A nanobody against a DUF2958 domain-containing protein

The target was a DUF2958 domain-containing protein, possibly a single domain of a longer chain. The site combined strand residues such as M46, W48 and E72 to S77, helix residues E80 and L81, and loops around G44, Q68 and V86. The binder was a nanobody of 126 residues. All structures and binding effects described here were computed predictions, and none was measured.

Target sequence: MIEIQRERRGYDFVPTEATEWAKLYSTENVKAGEKLLVAHYFIGGMDWYVAEIDVEASLAFGYAMLRQGGDEWGYFSLDELEKIAVHPIAVVERDLYWTPKPAREVLPPEAWDWGE

Starting nanobody: QVQLQESGGGLVMTGGSLRLSCAVSGRNIIVVLMAWFRQAPGKEREFVSGMWFYDGRTYSADSVKDRFTISRDKTKNTVYLQMNSLKPEDTAVYYCAALVVTRSSRGLPMSYSPYWGQGTQVTVSS

Structure prediction before any mutation:
Amino acid sequence: MIEIQRERRGYDFVPTEATEWAKLYSTENVKAGEKLLVAHYFIGGMDWYVAEIDVEASLAFGYAMLRQGGDEWGYFSLDELEKIAVHPIAVVERDLYWTPKPAREVLPPEAWDWGE
Amino acid sequence: QVQLQESGGGLVMTGGSLRLSCAVSGRNIIVVLMAWFRQAPGKEREFVSGMWFYDGRTYSADSVKDRFTISRDKTKNTVYLQMNSLKPEDTAVYYCAALVVTRSSRGLPMSYSPYWGQGTQVTVSS
Repeated sequence: MIEIQRERRGYDFVPTEATEWAKLYSTENVKAGEKLLVAHYFIGGMDWYVAEIDVEASLAFGYAMLRQGGDEWGYFSLDELEKIAVHPIAVVERDLYWTPKPAREVLPPEAWDWGE
Repeated sequence: QVQLQESGGGLVMTGGSLRLSCAVSGRNIIVVLMAWFRQAPGKEREFVSGMWFYDGRTYSADSVKDRFTISRDKTKNTVYLQMNSLKPEDTAVYYCAALVVTRSSRGLPMSYSPYWGQGTQVTVSS
């Protein structure tokens, strides 16, 4: 991934530890509420939680909280999120103090039974 | 087929007011961010004011923050720019911009795209 807002953020949008996160498709046998959320991205009251990643493709699987009926598990491009900006308003930020935790500790109950 | 429709531009005297509107239409869309930009002849397009559409938090350029107010009507996916105490240097084409998410019906990756309106002319005369 080529970051275009790296200077503005002052940190890596996809950290080097992402190579140790669960790979895409590797948690298919884990119940949604038990999936480990390894990263949190946010902008303007919206959130993206990452459960699985393909670092080379910059593609994540996780839970997007876009509000307005747009809260759901799915795939999203970290490359696209990195480029979300109406300069100079804001950019998507990575939650730098996030600690990995099960989805049920963060997400609402309707997210725990997805795929069952 | 996301569409942005701007309105409210026109001619006004120095010290006057105008209210711009921008409505976003489309199926299965979520509006993330709406903003106003402007471009005077021979100048680069510049940011004026923006809003995080869901929670309503706003940000405005220093040059207009005491005179311009951005607001929204969530039920109409519409943002407004109230422009007060207008000056000749506010003369420009004003553009609405929106960051919109289009949802996939089959769980394919979401797409985040910026959209721009056609622009509306604001002219402030002495």

Residues are numbered sequentially along each chain, without an antibody numbering scheme. A script chose the swaps, all on the binder, and each design was compared with the best so far, called the parent sequence. The starting nanobody could not be placed reliably on the target.

The first design carried Y59M in CDR2, and its complex was predicted to be about as tight as that of the parent sequence. Neither the aromatic tyrosine nor the flexible methionine gave a dependable model, so there were no contacts to compare. Y59 stayed.

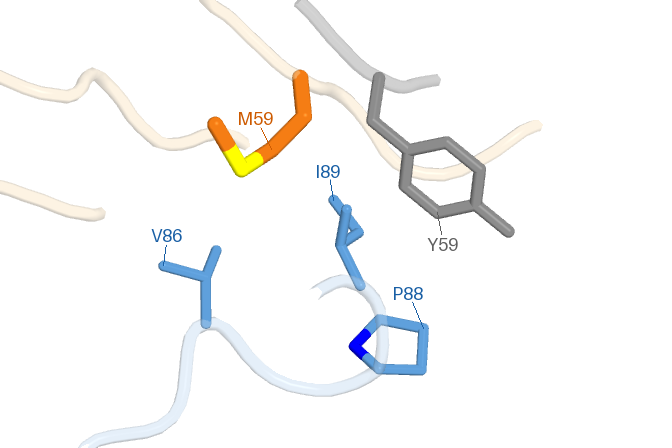
Y59M near target V86, P88 and I89, with the old side chain gray, the new one orange and target residues blue. The close-ups each come from a single predicted structure, whose polar contacts are dashed; the text goes by what most predictions agree on, which may be fewer bonds.

With F53W, also in CDR2, computed binding was on par with that of the parent sequence. The larger ring left the binder's position just as uncertain, and F53 stayed.

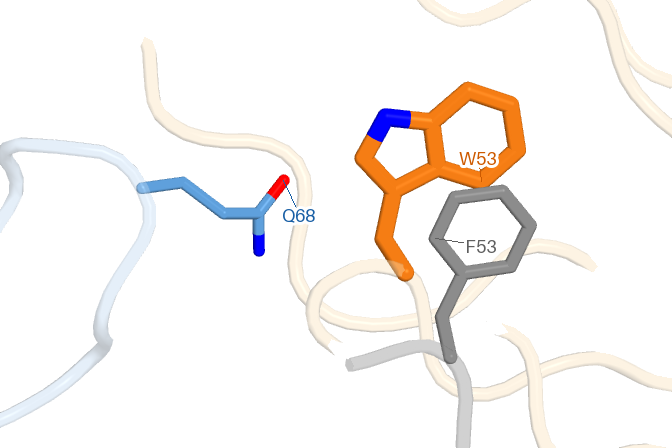
F53W near target Q68.

Predicted affinity improved after V32L in CDR1. The binder now took up a credible position, with L32 against target M46. Leucine is one carbon longer than valine, and that reach probably helped it meet the greasy methionine side chain. This design became the parent sequence.

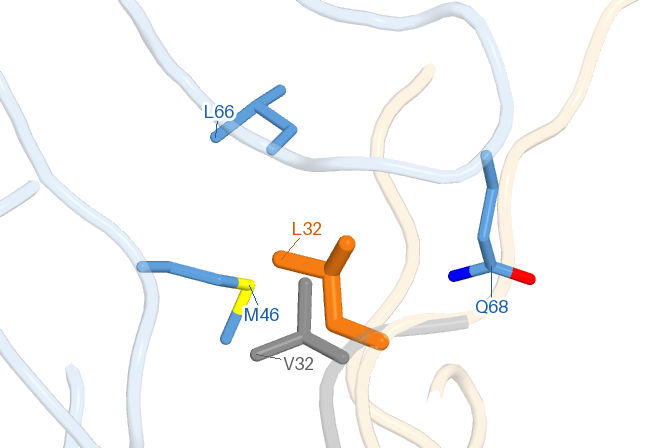
V32L with target M46, L66 and Q68.

As for Y54K in CDR2, the variant was modelled to bind more loosely. The tyrosine had rested against target R67 and Q68, whereas with lysine the placement became unreliable again. A flexible, charged chain may have been a poor substitute for a flat ring beside a positive arginine. The swap was dropped.

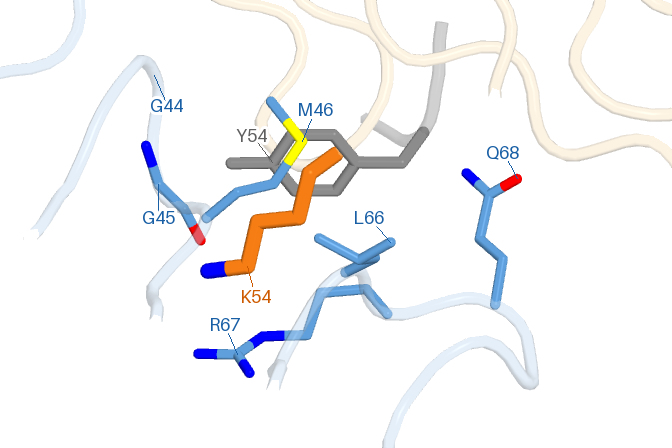
Y54K with target G44 to M46 and L66 to Q68.

The complex with R103Q, in CDR3, was predicted to be less tight. The arginine had only grazed target G70 and E72, and the glutamine grazed E72 alone, while binder L32 gained contact with target L66. Such faint contacts explained little, though losing a positive charge near E72 may have mattered. R103 stayed.

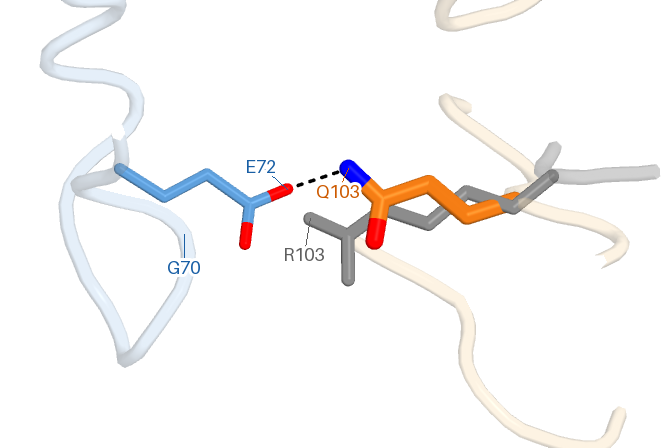
R103Q with target G70 and E72.

For L32A, computed binding was weaker than that of the parent sequence. Leucine had leaned on target M46, and with alanine the model lost its defined arrangement. Both alanine and the original valine thus seemed too short for this spot, and L32 was retained.

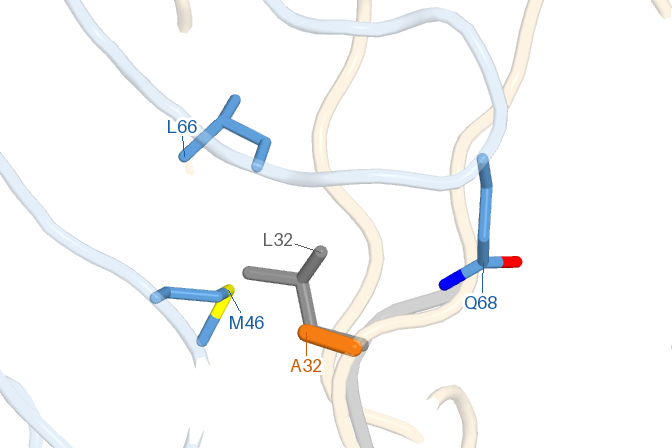
L32A with target M46, L66 and Q68.

Expected affinity fell sharply after V31H in CDR1. The valine's backbone had hydrogen-bonded to target Q68, but the histidine variant could not be positioned with confidence. Histidine has the same backbone groups, so its bulkier, polar ring may have disturbed the loop's approach. V31 stayed.

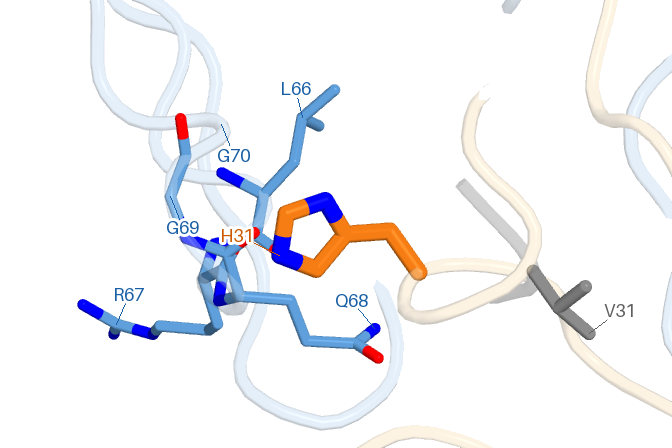
V31H laid onto the earlier design's pose, with target L66 to G70.

The next design, Y54L, was predicted to hold the target more loosely. Where tyrosine had contacted target R67 and Q68, leucine contacted G45, M46 and R67. The new neighbours apparently did not make up for the missing ring and its contact with Q68, and the swap was discarded.

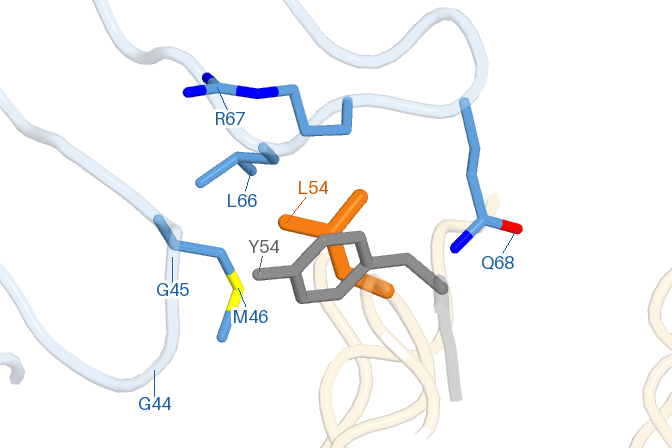
Y54L with target G44 to M46 and L66 to Q68.

With Y112L in CDR3, the modelled complex was tighter. Tyrosine had hydrogen-bonded to target W48 and nestled against W48, L81 and I84. Leucine kept the packing with W48 and I84 and a backbone hydrogen bond to target E80, but gave up the rest. These losses did not explain the gain, although a smaller nonpolar side chain may have fitted the hydrophobic patch more comfortably. Y112L joined the parent sequence.

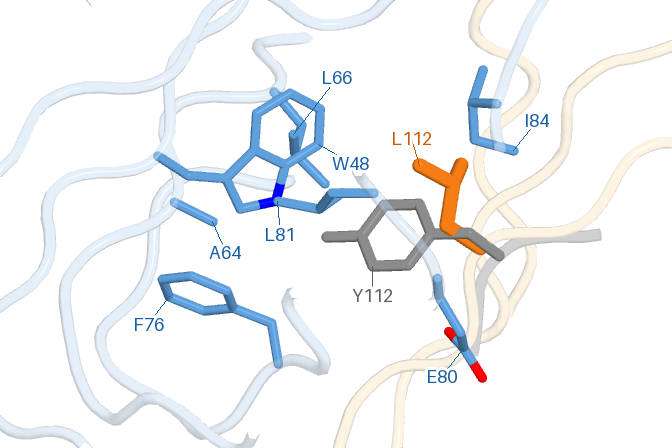
Y112L with target W48, A64, L66, F76, E80, L81 and I84.

Y54L was tried again on this updated parent sequence, and its computed binding was far weaker. Tyrosine here spanned target G45, R67 and Q68, while leucine reached only R67. Binder P109 also lost contact with target L59. The result again suggested a need for a broad ring, and Y54 stayed.

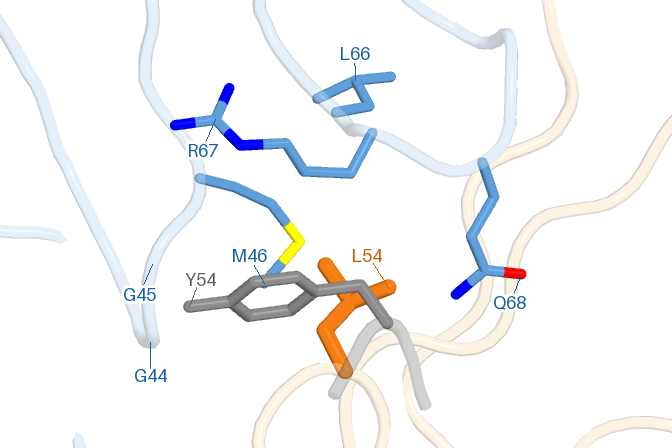
Y54L in the L112 background, with target G44 to M46 and L66 to Q68.

Predicted affinity rose greatly after P114L in CDR3. Proline had only brushed target I84, whereas leucine sat against target V86. A longer hydrophobic side chain probably made better use of this exposed loop, and removing proline may also have freed the backbone. The swap was carried forward.

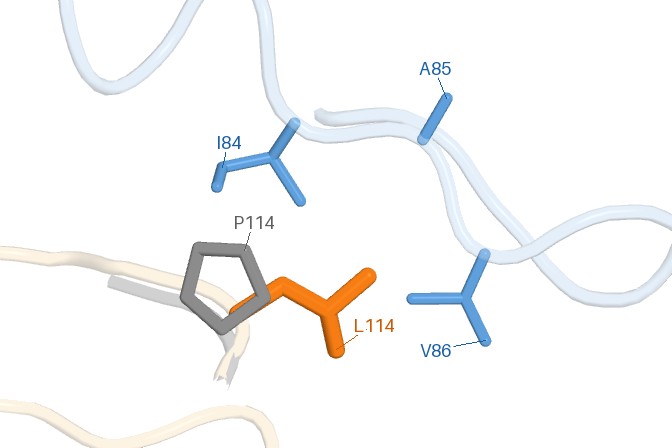
Binder P114L with target I84, A85 and V86.

In the case of Y54R, the variant was expected to bind much more loosely. Tyrosine had covered target G45, M46, R67 and Q68. Arginine hydrogen-bonded to the target backbone at L66, R67 and Q68, and its own backbone bonded to Q68, but it packed only with Q68. Binder S104 also gained a hydrogen bond to target E72. The added polar contacts seemingly could not replace the ring's coverage, and the swap was dropped.

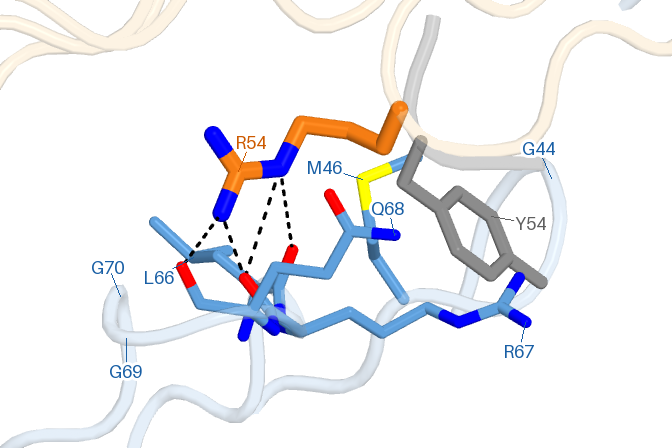
Y54R with target G44, M46 and L66 to G70.

One design paired Y54W in CDR2 with P109I in CDR3, and its complex was predicted to be tighter. Tryptophan kept all the tyrosine's neighbours and added a hydrogen bond to the backbone of target G44, as its ring NH allows. Proline had packed with target L59 and Y75, while isoleucine only skimmed Y75. Nearby, binder L108 gained a backbone-to-backbone hydrogen bond with Y75, and binder M110 shifted from target F76 to G74. Neither swap was tested alone, so the credit could not be divided. Both entered the parent sequence.

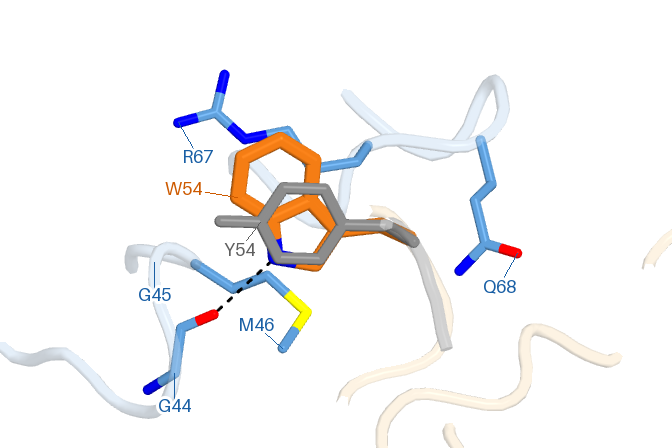
Y54W with target G44 to M46, R67 and Q68.

For L108Q in CDR3, modelled binding was weaker than that of the parent sequence. Both residues made the same backbone hydrogen bond with target Y75, so the contacts did not account for the loss. L108 stayed.

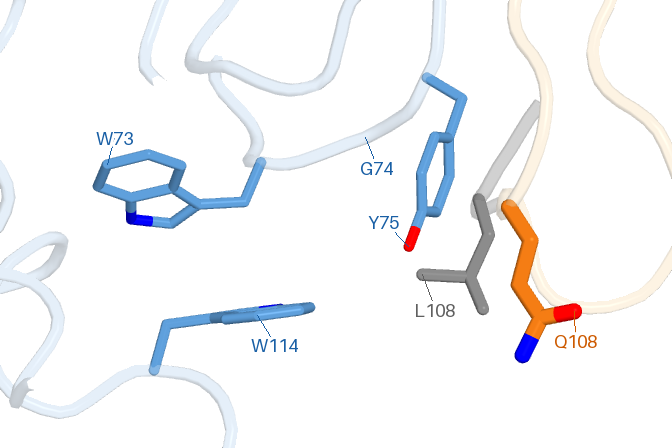
L108Q with target W73, G74, Y75 and W114.

Computed affinity was essentially unchanged after M110F in CDR3. Phenylalanine kept methionine's contacts with target A64 and G74 and its backbone bond to Y75, and also reached E72, W73 and F76. The wider footprint brought no evident benefit, and M110 stayed.

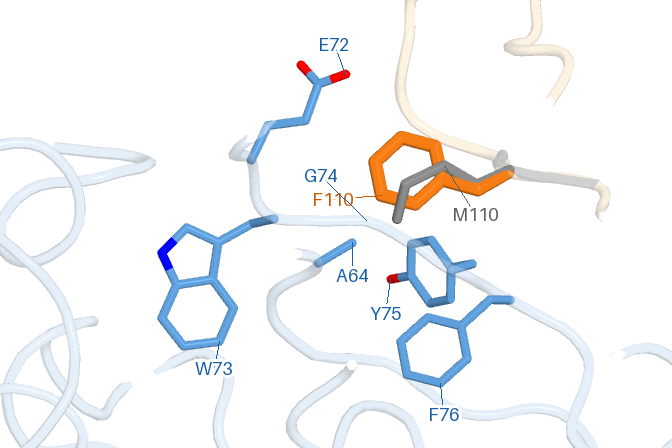
M110F with target A64 and E72 to F76.

With R103K, the nanobody was predicted to bind much as the parent sequence did. Arginine by now formed a salt bridge with target E72, and lysine did the same. Together with the earlier glutamine result, this suggested that the charge mattered more than the group carrying it. R103 stayed.

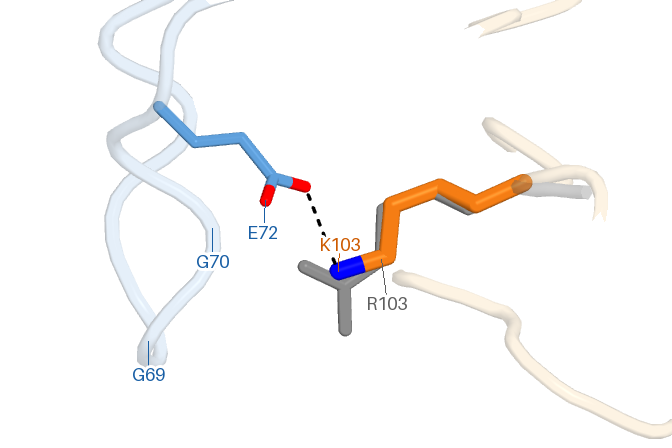
R103K with target G69, G70 and E72.

The best design overall carried V32L, Y54W, P109I, Y112L and P114L. It had a confidently modelled interface and was predicted to bind far better than the starting nanobody.

Final nanobody: QVQLQESGGGLVMTGGSLRLSCAVSGRNIIVLLMAWFRQAPGKEREFVSGMWFWDGRTYSADSVKDRFTISRDKTKNTVYLQMNSLKPEDTAVYYCAALVVTRSSRGLIMSLSLYWGQGTQVTVSS

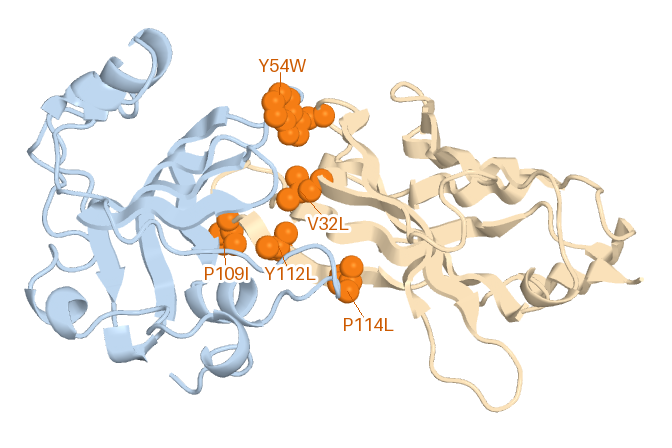
The final complex, with the target pale blue, the binder pale orange and side chains that differ from the start as orange spheres.

The predictions favored a largely hydrophobic binding surface. Leucine suited binder position 32 against target M46 and W48, position 112 against W48, L81 and I84, and position 114 against V86. Position 54 preferred an aromatic ring across target G45, M46, R67 and Q68, and position 103 a positive side chain facing E72. Binder L108 and M110 paired their backbones with target Y75, with phenylalanine tolerated at 110. Binder F37, F47 and W52, never varied, added packing around target I43 and V86 to A90. The predictions argued against histidine at 31, short side chains at 32, lysine, arginine or leucine at 54, and glutamine at 103 or 108.